Q: The target is a MarR family DNA-binding transcriptional regulator from Bacillales.

Target sequence: MSSDNSSNEPRKQEIIQEIQGLIERIAFKFKQRMNHPQSDYQLAGGQIFVIMMLNKMGSCNASDIANKLGVTSGAVTGLTDKLVNLGLMNRIRSEEDRRVVHFSLTEKGMELSKQIFQERMNKMMNVFSELKEEDLEKMMDVFTKLDAVLN

Starting minibinder: MSEEEERKVMQLYLDIVYGSDEEAREALERLREEGDKLSPEQRAMFAFFRLLAIRGGPPDLRRIFFELL

The two are predicted to dock like this:
Amino acid sequence: MSSDNSSNEPRKQEIIQEIQGLIERIAFKFKQRMNHPQSDYQLAGGQIFVIMMLNKMGSCNASDIANKLGVTSGAVTGLTDKLVNLGLMNRIRSEEDRRVVHFSLTEKGMELSKQIFQERMNKMMNVFSELKEEDLEKMMDVFTKLDAVLN
Amino acid sequence: MSEEEERKVMQLYLDIVYGSDEEAREALERLREEGDKLSPEQRAMFAFFRLLAIRGGPPDLRRIFFELL
């Protein structure tokens, strides 16, 4: 019965598994919705990530990018070359150590990062605007409880 | 949305998704404190970002969310 003090209850375990499945399906559906090109530059996902990361960080070197993306430094060269050629990023050699290269956004790259953010915000807001305010408040309550447990 | 409000929301987004673990935690705390000042849609969106940006989760699930953001 549901009065057992065990987290092994068959019904609770079924609900937990269903929640896991829902999270995976929801994540996949969001990925499909967000995979459309969001700019005139036709950038790959990794290139968009670098733009947004540089907006956050201001400046970083090739090692920072490689580590964050989980790629080799050779892959960073390929990703960043297009961004530099499009005028979205600066590539600046350090005066203190000429072997070190720093990347930062140009004004054009900063504008693009804001545009990408705005488009993603609007797409996600449209999804949530289809939900009732009551349901959004229930979601916040449940996620707040989960956050507290995961402390 | 006002220009100042948009900048604030963008900063929360950048801190949660692209920041360090500490910056993400601080941004999530700020979201909790200022939730009443955000629109219902913004609150729901940030609750979802909080869930999507789970750090230290299974590699496949984190990778999927990472590519979304």

A: All structures and outcomes here are computed predictions, not laboratory measurements.

Q: What does Q42L+L61M do to the binder?

A: Binder Gln42 rests on target Met125, and binder Leu61 grazes target Ala27. The pair is predicted to boost binding and becomes the running best. Leu42 keeps the Met125 contact, while Met61 has no steady partner. Leucine may suit that greasy neighbour better, though neither substitution is tested alone.

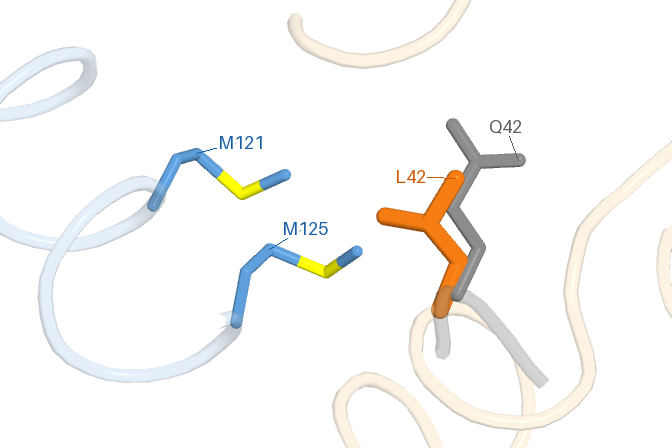
Q42L beside target Met121 and Met125, with the old side chain gray, the new one orange and target residues blue. These views use one predicted model apiece and draw its polar contacts as dashes; the text counts only contacts that most of the models share.

Q: What about V9F+Y18W+M61Y+F66G?

A: In helix 1, Val9 touches target Phe117, while Tyr18 lies against target Phe49, Met52, Met53 and Lys56 and hydrogen-bonds to Arg120 and, through backbone, Lys68. Binder Met61 and Phe66 lack steady contacts. This set is predicted to diminish binding. No reliable pose emerges, so the cause is unclear.

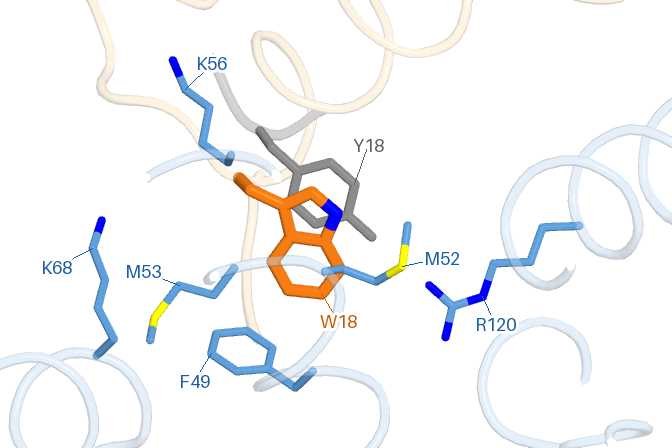
Y18W with target Phe49, Met52, Met53, Lys56, Lys68 and Arg120.

Q: And Q11E+Y18F?

A: Gln11 only brushes target Lys56, and Tyr18 occupies the patch just described. These substitutions are predicted to diminish binding. The binder cannot be placed with confidence, leaving no contacts to explain why.

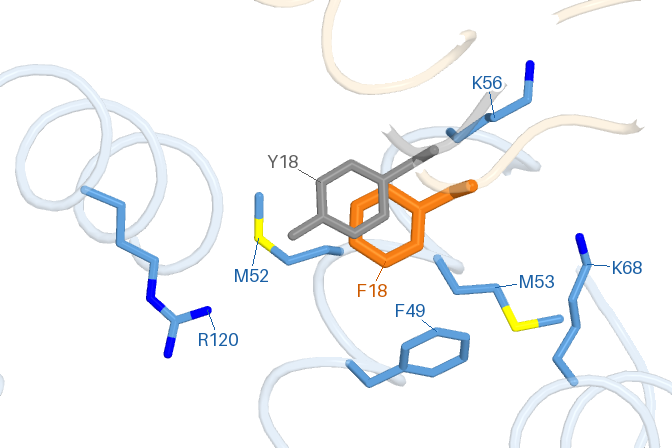
Y18F with target Phe49, Met52, Met53, Lys56, Lys68 and Arg120.

Q: How does L14K+Y18F fare?

A: Leu14, a turn from Tyr18, leans on target Asn55 and Lys56. The combination is predicted to diminish binding. Lys14 keeps both neighbours and adds a hydrogen bond to Asn55, but Phe18 loses the bond to target Arg120, and binder Arg62 approaches the like-charged target Lys68. Those costs may outweigh the gain here.

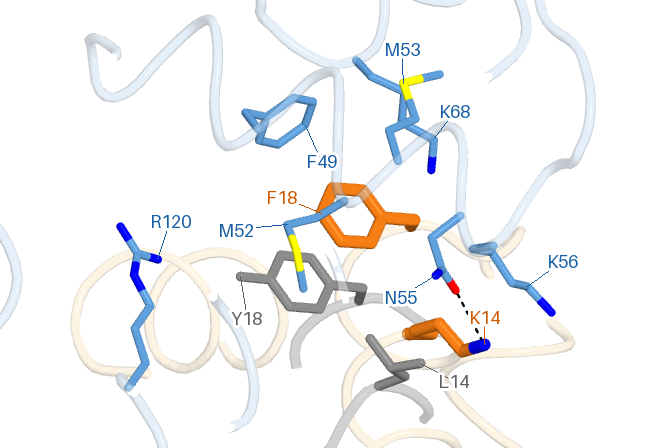
L14K+Y18F with target residues including Phe49, Asn55, Lys56 and Arg120.

Q: What happens with M10F+Y18F+I54A?

A: Met10 touches target Lys114 and Phe117, Tyr18 holds its usual patch, and Ile54 has no steady partner. Together the substitutions are predicted to boost binding, and all are carried forward. Phe10 keeps the old contacts and also reaches target Met52, Asn55 and Ser113. Phe18 retains its packing without the hydrogen bonds, and Ala54 stays unengaged. The broader ring at position 10 is a plausible contributor, but it is not isolated.

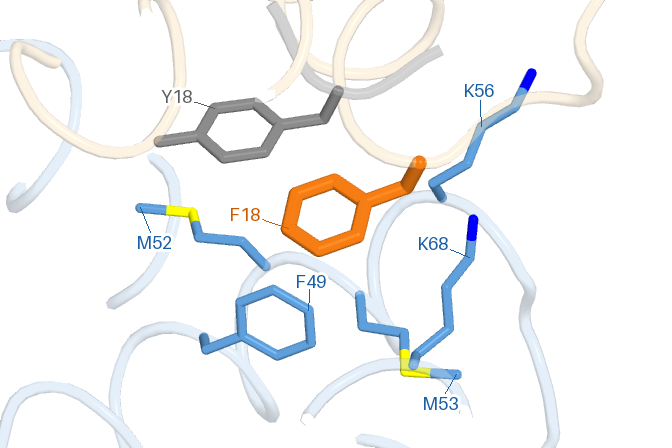
Y18F near target Phe49, Met52, Met53 and Lys56, with the old binder laid onto the new pose.

Q: What does V9A+L52Y do?

A: Val9 meets target Phe117, and Leu52 in helix 3 now meets target Ala27. This trial is predicted to diminish binding. Ala9 still reaches Phe117, but Tyr52 only skims Ala27, and binder Glu67 loses its salt bridge to target Lys31. Alanine may bury less surface, or tyrosine may fit awkwardly.

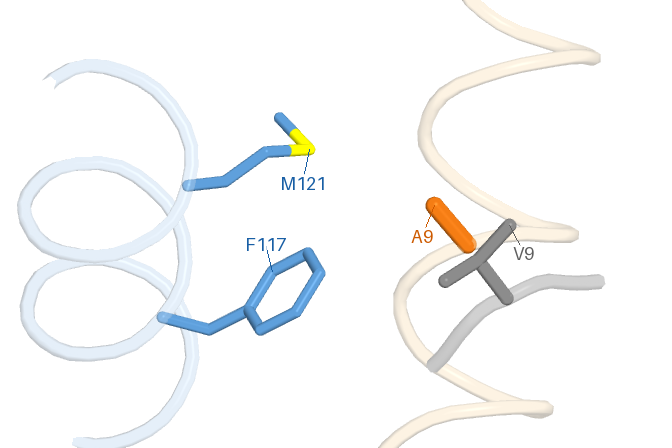
V9A beside target Phe117 and Met121.

Q: How about L14I+E41G?

A: Leu14 contacts target Met52, Asn55 and Lys56; Glu41, early in helix 3, contacts target Met125, Phe128 and Ser129. The prediction is diminished binding. Ile14 keeps only Lys56, and Gly41 makes just glancing contacts, so thinner packing at both sites is the likely cost.

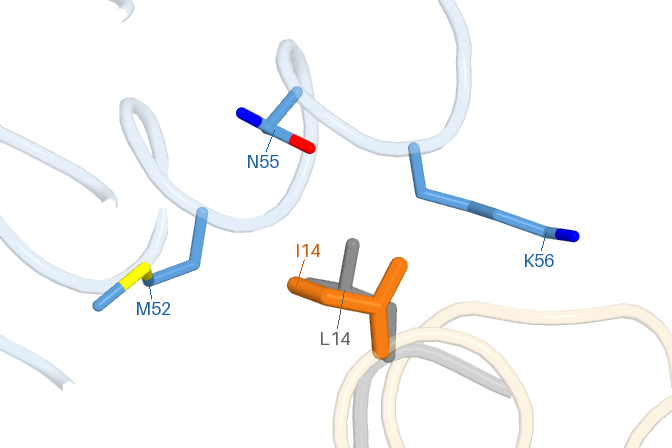
L14I beside target Met52, Asn55 and Lys56.

Q: And F10G+L42V?

A: Phe10 spans target Met52, Asn55, Ser113, Lys114 and Phe117, while Leu42 touches target Met125. The pair is predicted to diminish binding sharply. No dependable pose results. Glycine removes the ring and may loosen helix 1, although the valine could contribute too.

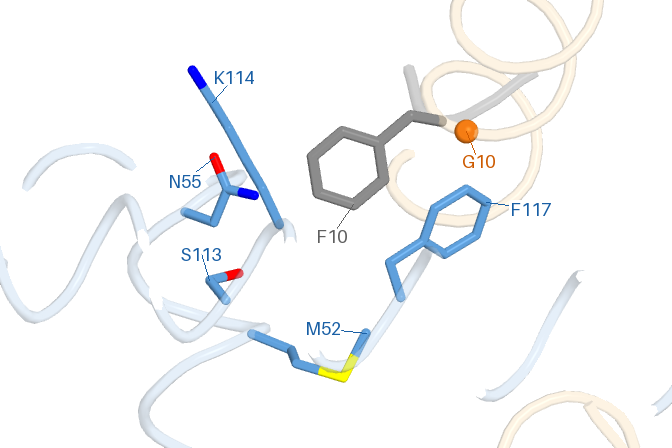
F10G with target Met52, Asn55, Ser113, Lys114 and Phe117.

Q: What comes of A47N+L52P?

A: In helix 3, Ala47 sits against target Phe143 and Leu52 against target Ala27. Replacing them is predicted to diminish binding. Asn47 merely grazes target Met140, Phe143 and Thr144, and Pro52 has no steady contact. A polar amide probably suits this oily surface poorly, and proline may distort the helix.

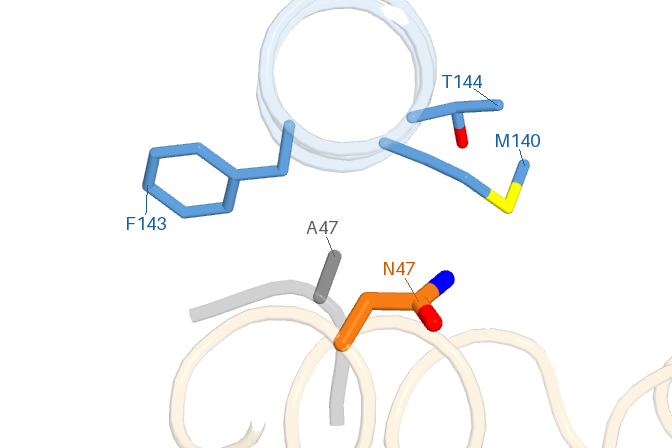
A47N beside target Met140, Phe143 and Thr144.

Q: What about E67R+L68A in helix 4?

A: Glu67 forms a salt bridge with target Lys31, and Leu68 nestles against target Phe30, Lys31 and Met124. These changes are predicted to diminish binding greatly. Arg67 lies on target Phe49 instead, and Ala68 keeps only Lys31. Losing both a charge pair and hydrophobic bulk probably accounts for the drop.

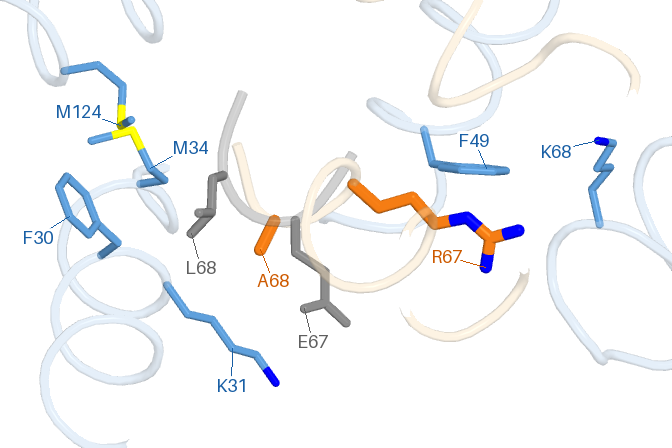
E67R+L68A with target residues including Phe30, Lys31, Phe49 and Met124.

Q: How does F18W+E23Q+L68D turn out?

A: Phe18 covers target Phe49, Met52, Met53 and Lys56, Glu23 pairs with that lysine, and Leu68 touches target Phe30, Lys31 and Met124. Predicted binding is strongly diminished. There is no trustworthy pose, but crowding by tryptophan, a lost salt bridge and a charge in a hydrophobic site are all possible causes.

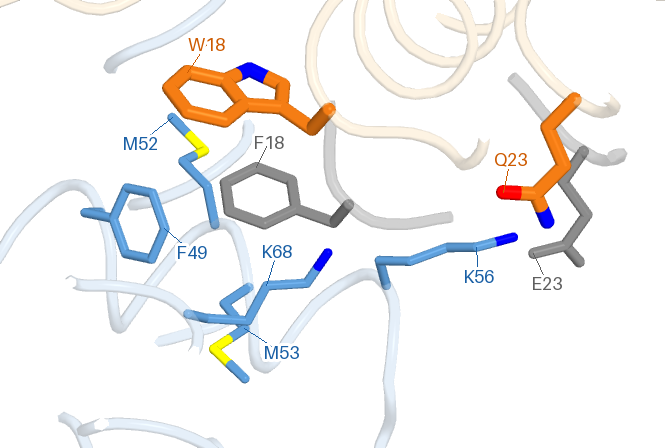
F18W+E23Q near target Phe49, Met52, Met53 and Lys56, with the variant laid onto the earlier design's pose.

Q: And E41P+E67D?

A: Glu41 lies on target Met125, Phe128 and Ser129, and Glu67 pairs with target Lys31. This trial is predicted to boost binding, giving a new running best. Pro41 keeps the same neighbours, Asp67 touches Lys31 without the salt bridge, and binder Leu51 gains target Leu146. Proline is often comfortable near a helix's start, and its nonpolar ring may suit this patch.

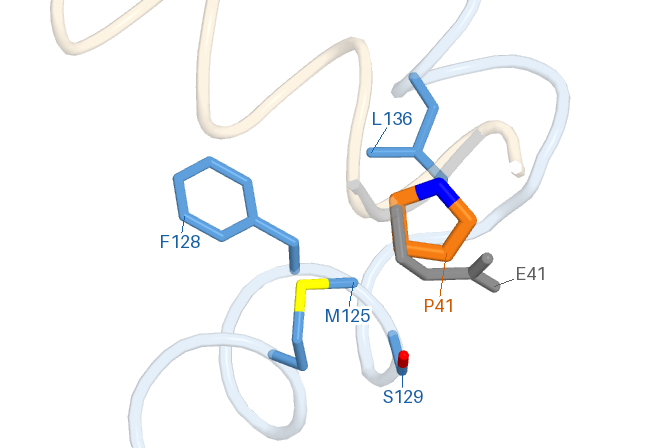
E41P with target Met125, Phe128, Ser129 and Leu136.

Q: What does E23Q+F48D+L69K do?

A: Glu23 pairs with target Lys56, and Phe48 sits among target Ile26, Phe30, Phe128 and Phe143. Binder Leu69 touches target Met121 and Met124, with a backbone hydrogen bond to Arg120. The set is predicted to diminish binding severely. No pose is convincing; burying aspartate in an aromatic pocket is a likely problem, though not tested separately.

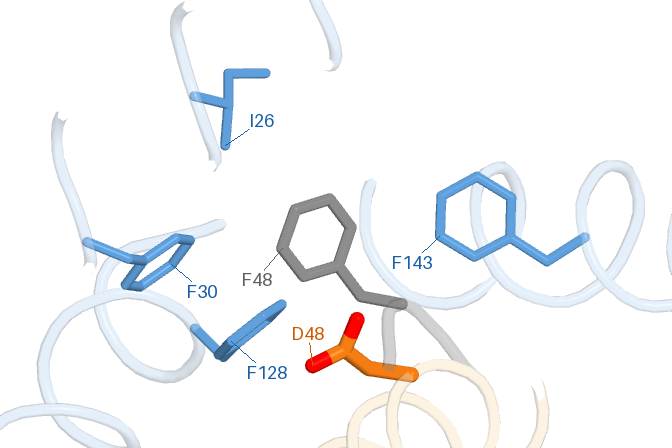
F48D among target Ile26, Phe30, Phe128 and Phe143, with the variant laid onto the earlier design's pose.

Q: What about V9L+R55P+M61L+D67E?

A: Val9 touches target Phe117, Arg55 brushes target Ile23 and Glu24, Met61 has no steady partner, and Asp67 touches target Lys31. The combination is predicted to diminish binding substantially. Leu9 keeps Phe117, but Pro55 now meets target Phe49 and Leu69, Leu61 takes over Ile23 and Glu24, and Glu67 disengages. This suggests a rearrangement, perhaps because proline disrupts helix 3.

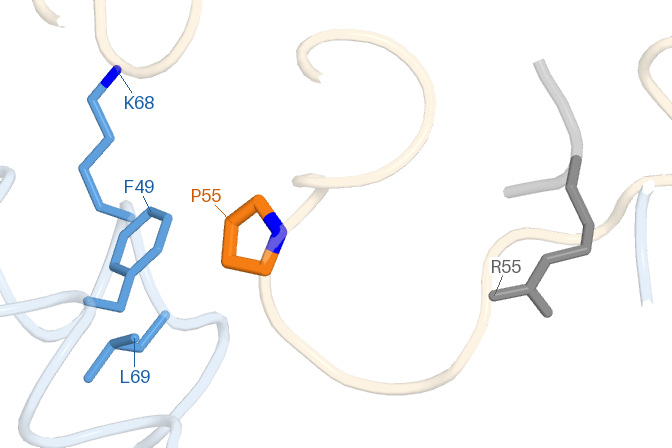
R55P near target Phe49, Lys68 and Leu69, with the old binder laid onto the new pose.

Q: How does K8R+G35E+D60G+D67E fare?

A: Of these binder residues, only Asp67 has a steady partner, target Lys31. The substitutions are predicted to boost binding and are kept. Glu35 grazes target Met140, Glu67 grazes Lys31, Arg8 and Gly60 remain unengaged, and Pro41 gains target Leu136. Such small shifts do not clearly explain the gain.

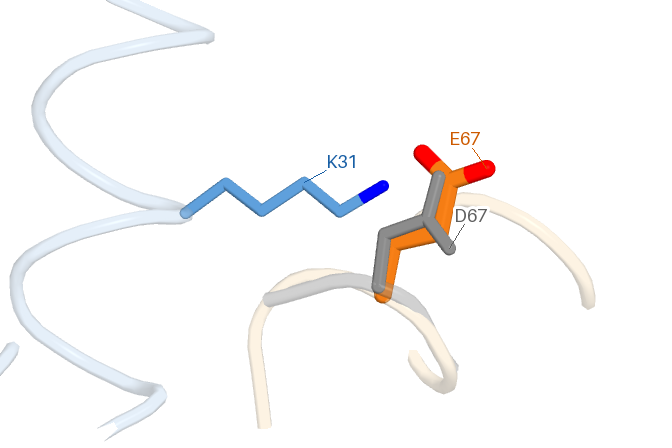
D67E beside target Lys31.

Q: And E6D+F48H?

A: Glu6 lightly touches target Phe117, Gln118 and Asn122, while Phe48 fills its aromatic pocket. Here the changes are predicted to diminish binding. Asp6 brushes only Gln118, and His48 keeps the target's phenylalanines but loses Ile26. The smaller, more polar ring probably fills the pocket less well.

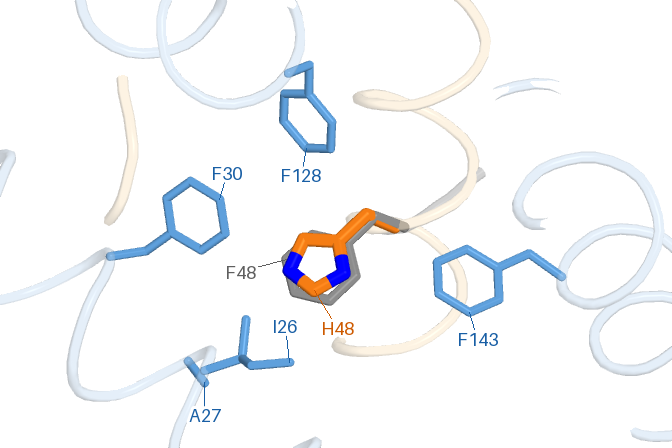
F48H with target Ile26, Ala27, Phe30, Phe128 and Phe143.

Q: What happens with Y13H+L14P?

A: Tyr13 rests on target Met52 and Phe117, and Leu14 on target Met52, Asn55 and Lys56. The pair is predicted to diminish binding steeply. The binder's placement becomes uncertain; proline may break helix 1, and histidine offers less hydrophobic surface.

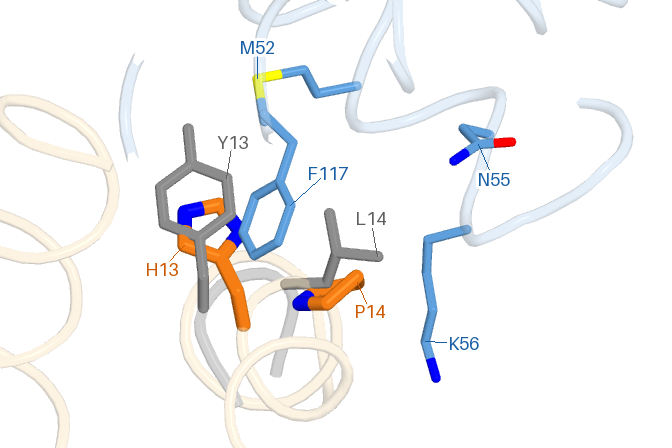
Y13H+L14P with target Met52, Asn55, Lys56 and Phe117.

Q: How about L14Y+R32K+P41K?

A: Leu14 has those same neighbours, Arg32 forms a salt bridge with target Asp147, and Pro41 contacts target Met125, Phe128, Ser129 and Leu136. Greatly diminished binding is predicted. Without a reliable pose, crowding at position 14 and a charge against the greasy patch at 41 remain guesses.

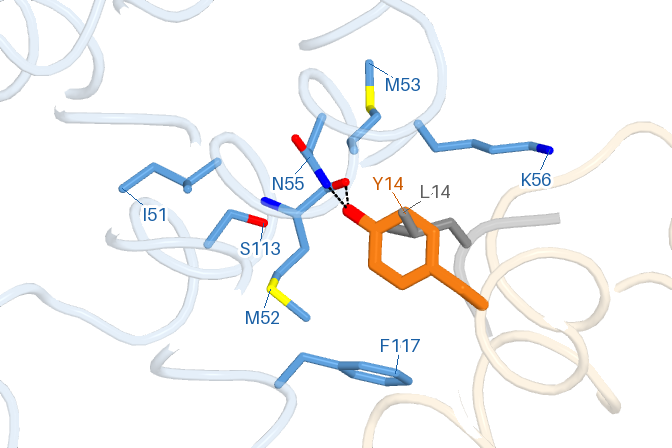
L14Y with target residues including Met52, Asn55, Lys56 and Phe117.

Q: What does V9L+L14K do?

A: Val9 touches target Phe117, and Leu14 target Met52, Asn55 and Lys56. This pair is predicted to boost binding and becomes the running best. Leu9 stays on Phe117, perhaps covering it better, while Lys14 gives up Met52 but hydrogen-bonds to Asn55. Each substitution also appears in an earlier losing trial, so their value seems to depend on the surrounding sequence.

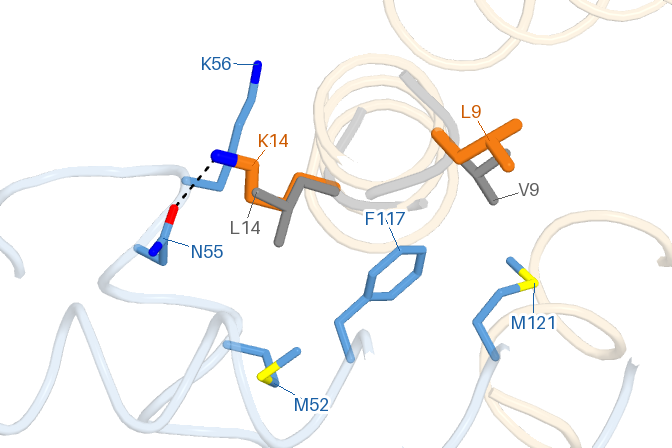
V9L+L14K with target Met52, Asn55, Lys56, Phe117 and Met121.

Q: Which design is best overall?

A: The one that V9L+L14K produces: MSEEEERRLFQLYKDIVFGSDEEAREALERLREEEDKLSPPLRAMFAFFRLLAARGGPPGMRRIFFELL

It carries K8R+V9L+M10F+L14K+Y18F+G35E+E41P+Q42L+I54A+D60G+L61M. Together these are predicted to boost binding greatly over the start, with a confidently modelled interface.

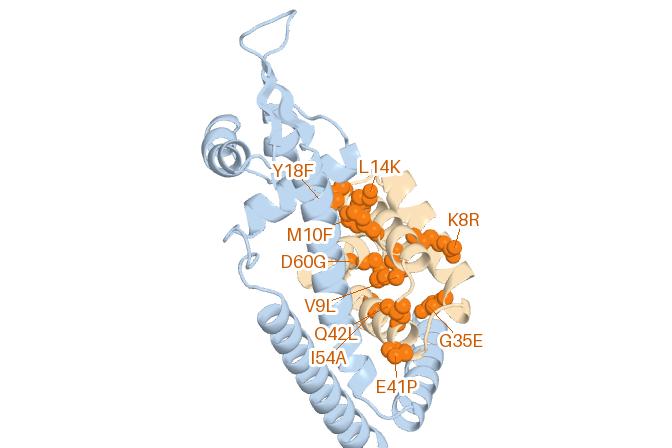
The final complex, with the target pale blue, the binder pale orange and side chains that differ from the start as orange spheres.

Q: What does this target want from a binder?

A: The predictions favor broad hydrophobic packing with polar contacts alongside. On binder helix 1, that means leucine at 9 and aromatic rings at 10, 13 and 18, together covering target Phe117, Met52 and Phe49. On helix 3, Phe48 fills the pocket of target Ile26, Phe30, Phe128 and Phe143, supported by the binder's nonpolar Pro41, Leu42, Met45 and Leu52 and small Ala44 and Ala47. Binder Leu68 and Leu69 add packing around target Met124.

The favored polar contacts join binder Asp15 and Glu23 to target Lys56, Glu67 to target Lys31 and, in this background, Lys14 to target Asn55.

Because substitutions come in groups, individual blame is uncertain. Still, the predictions argue against polar or charged residues at binder positions 47, 48 and 68, glycine at 10, tryptophan at 18, a positive charge at 67, and proline at helical positions 14, 52 and 55.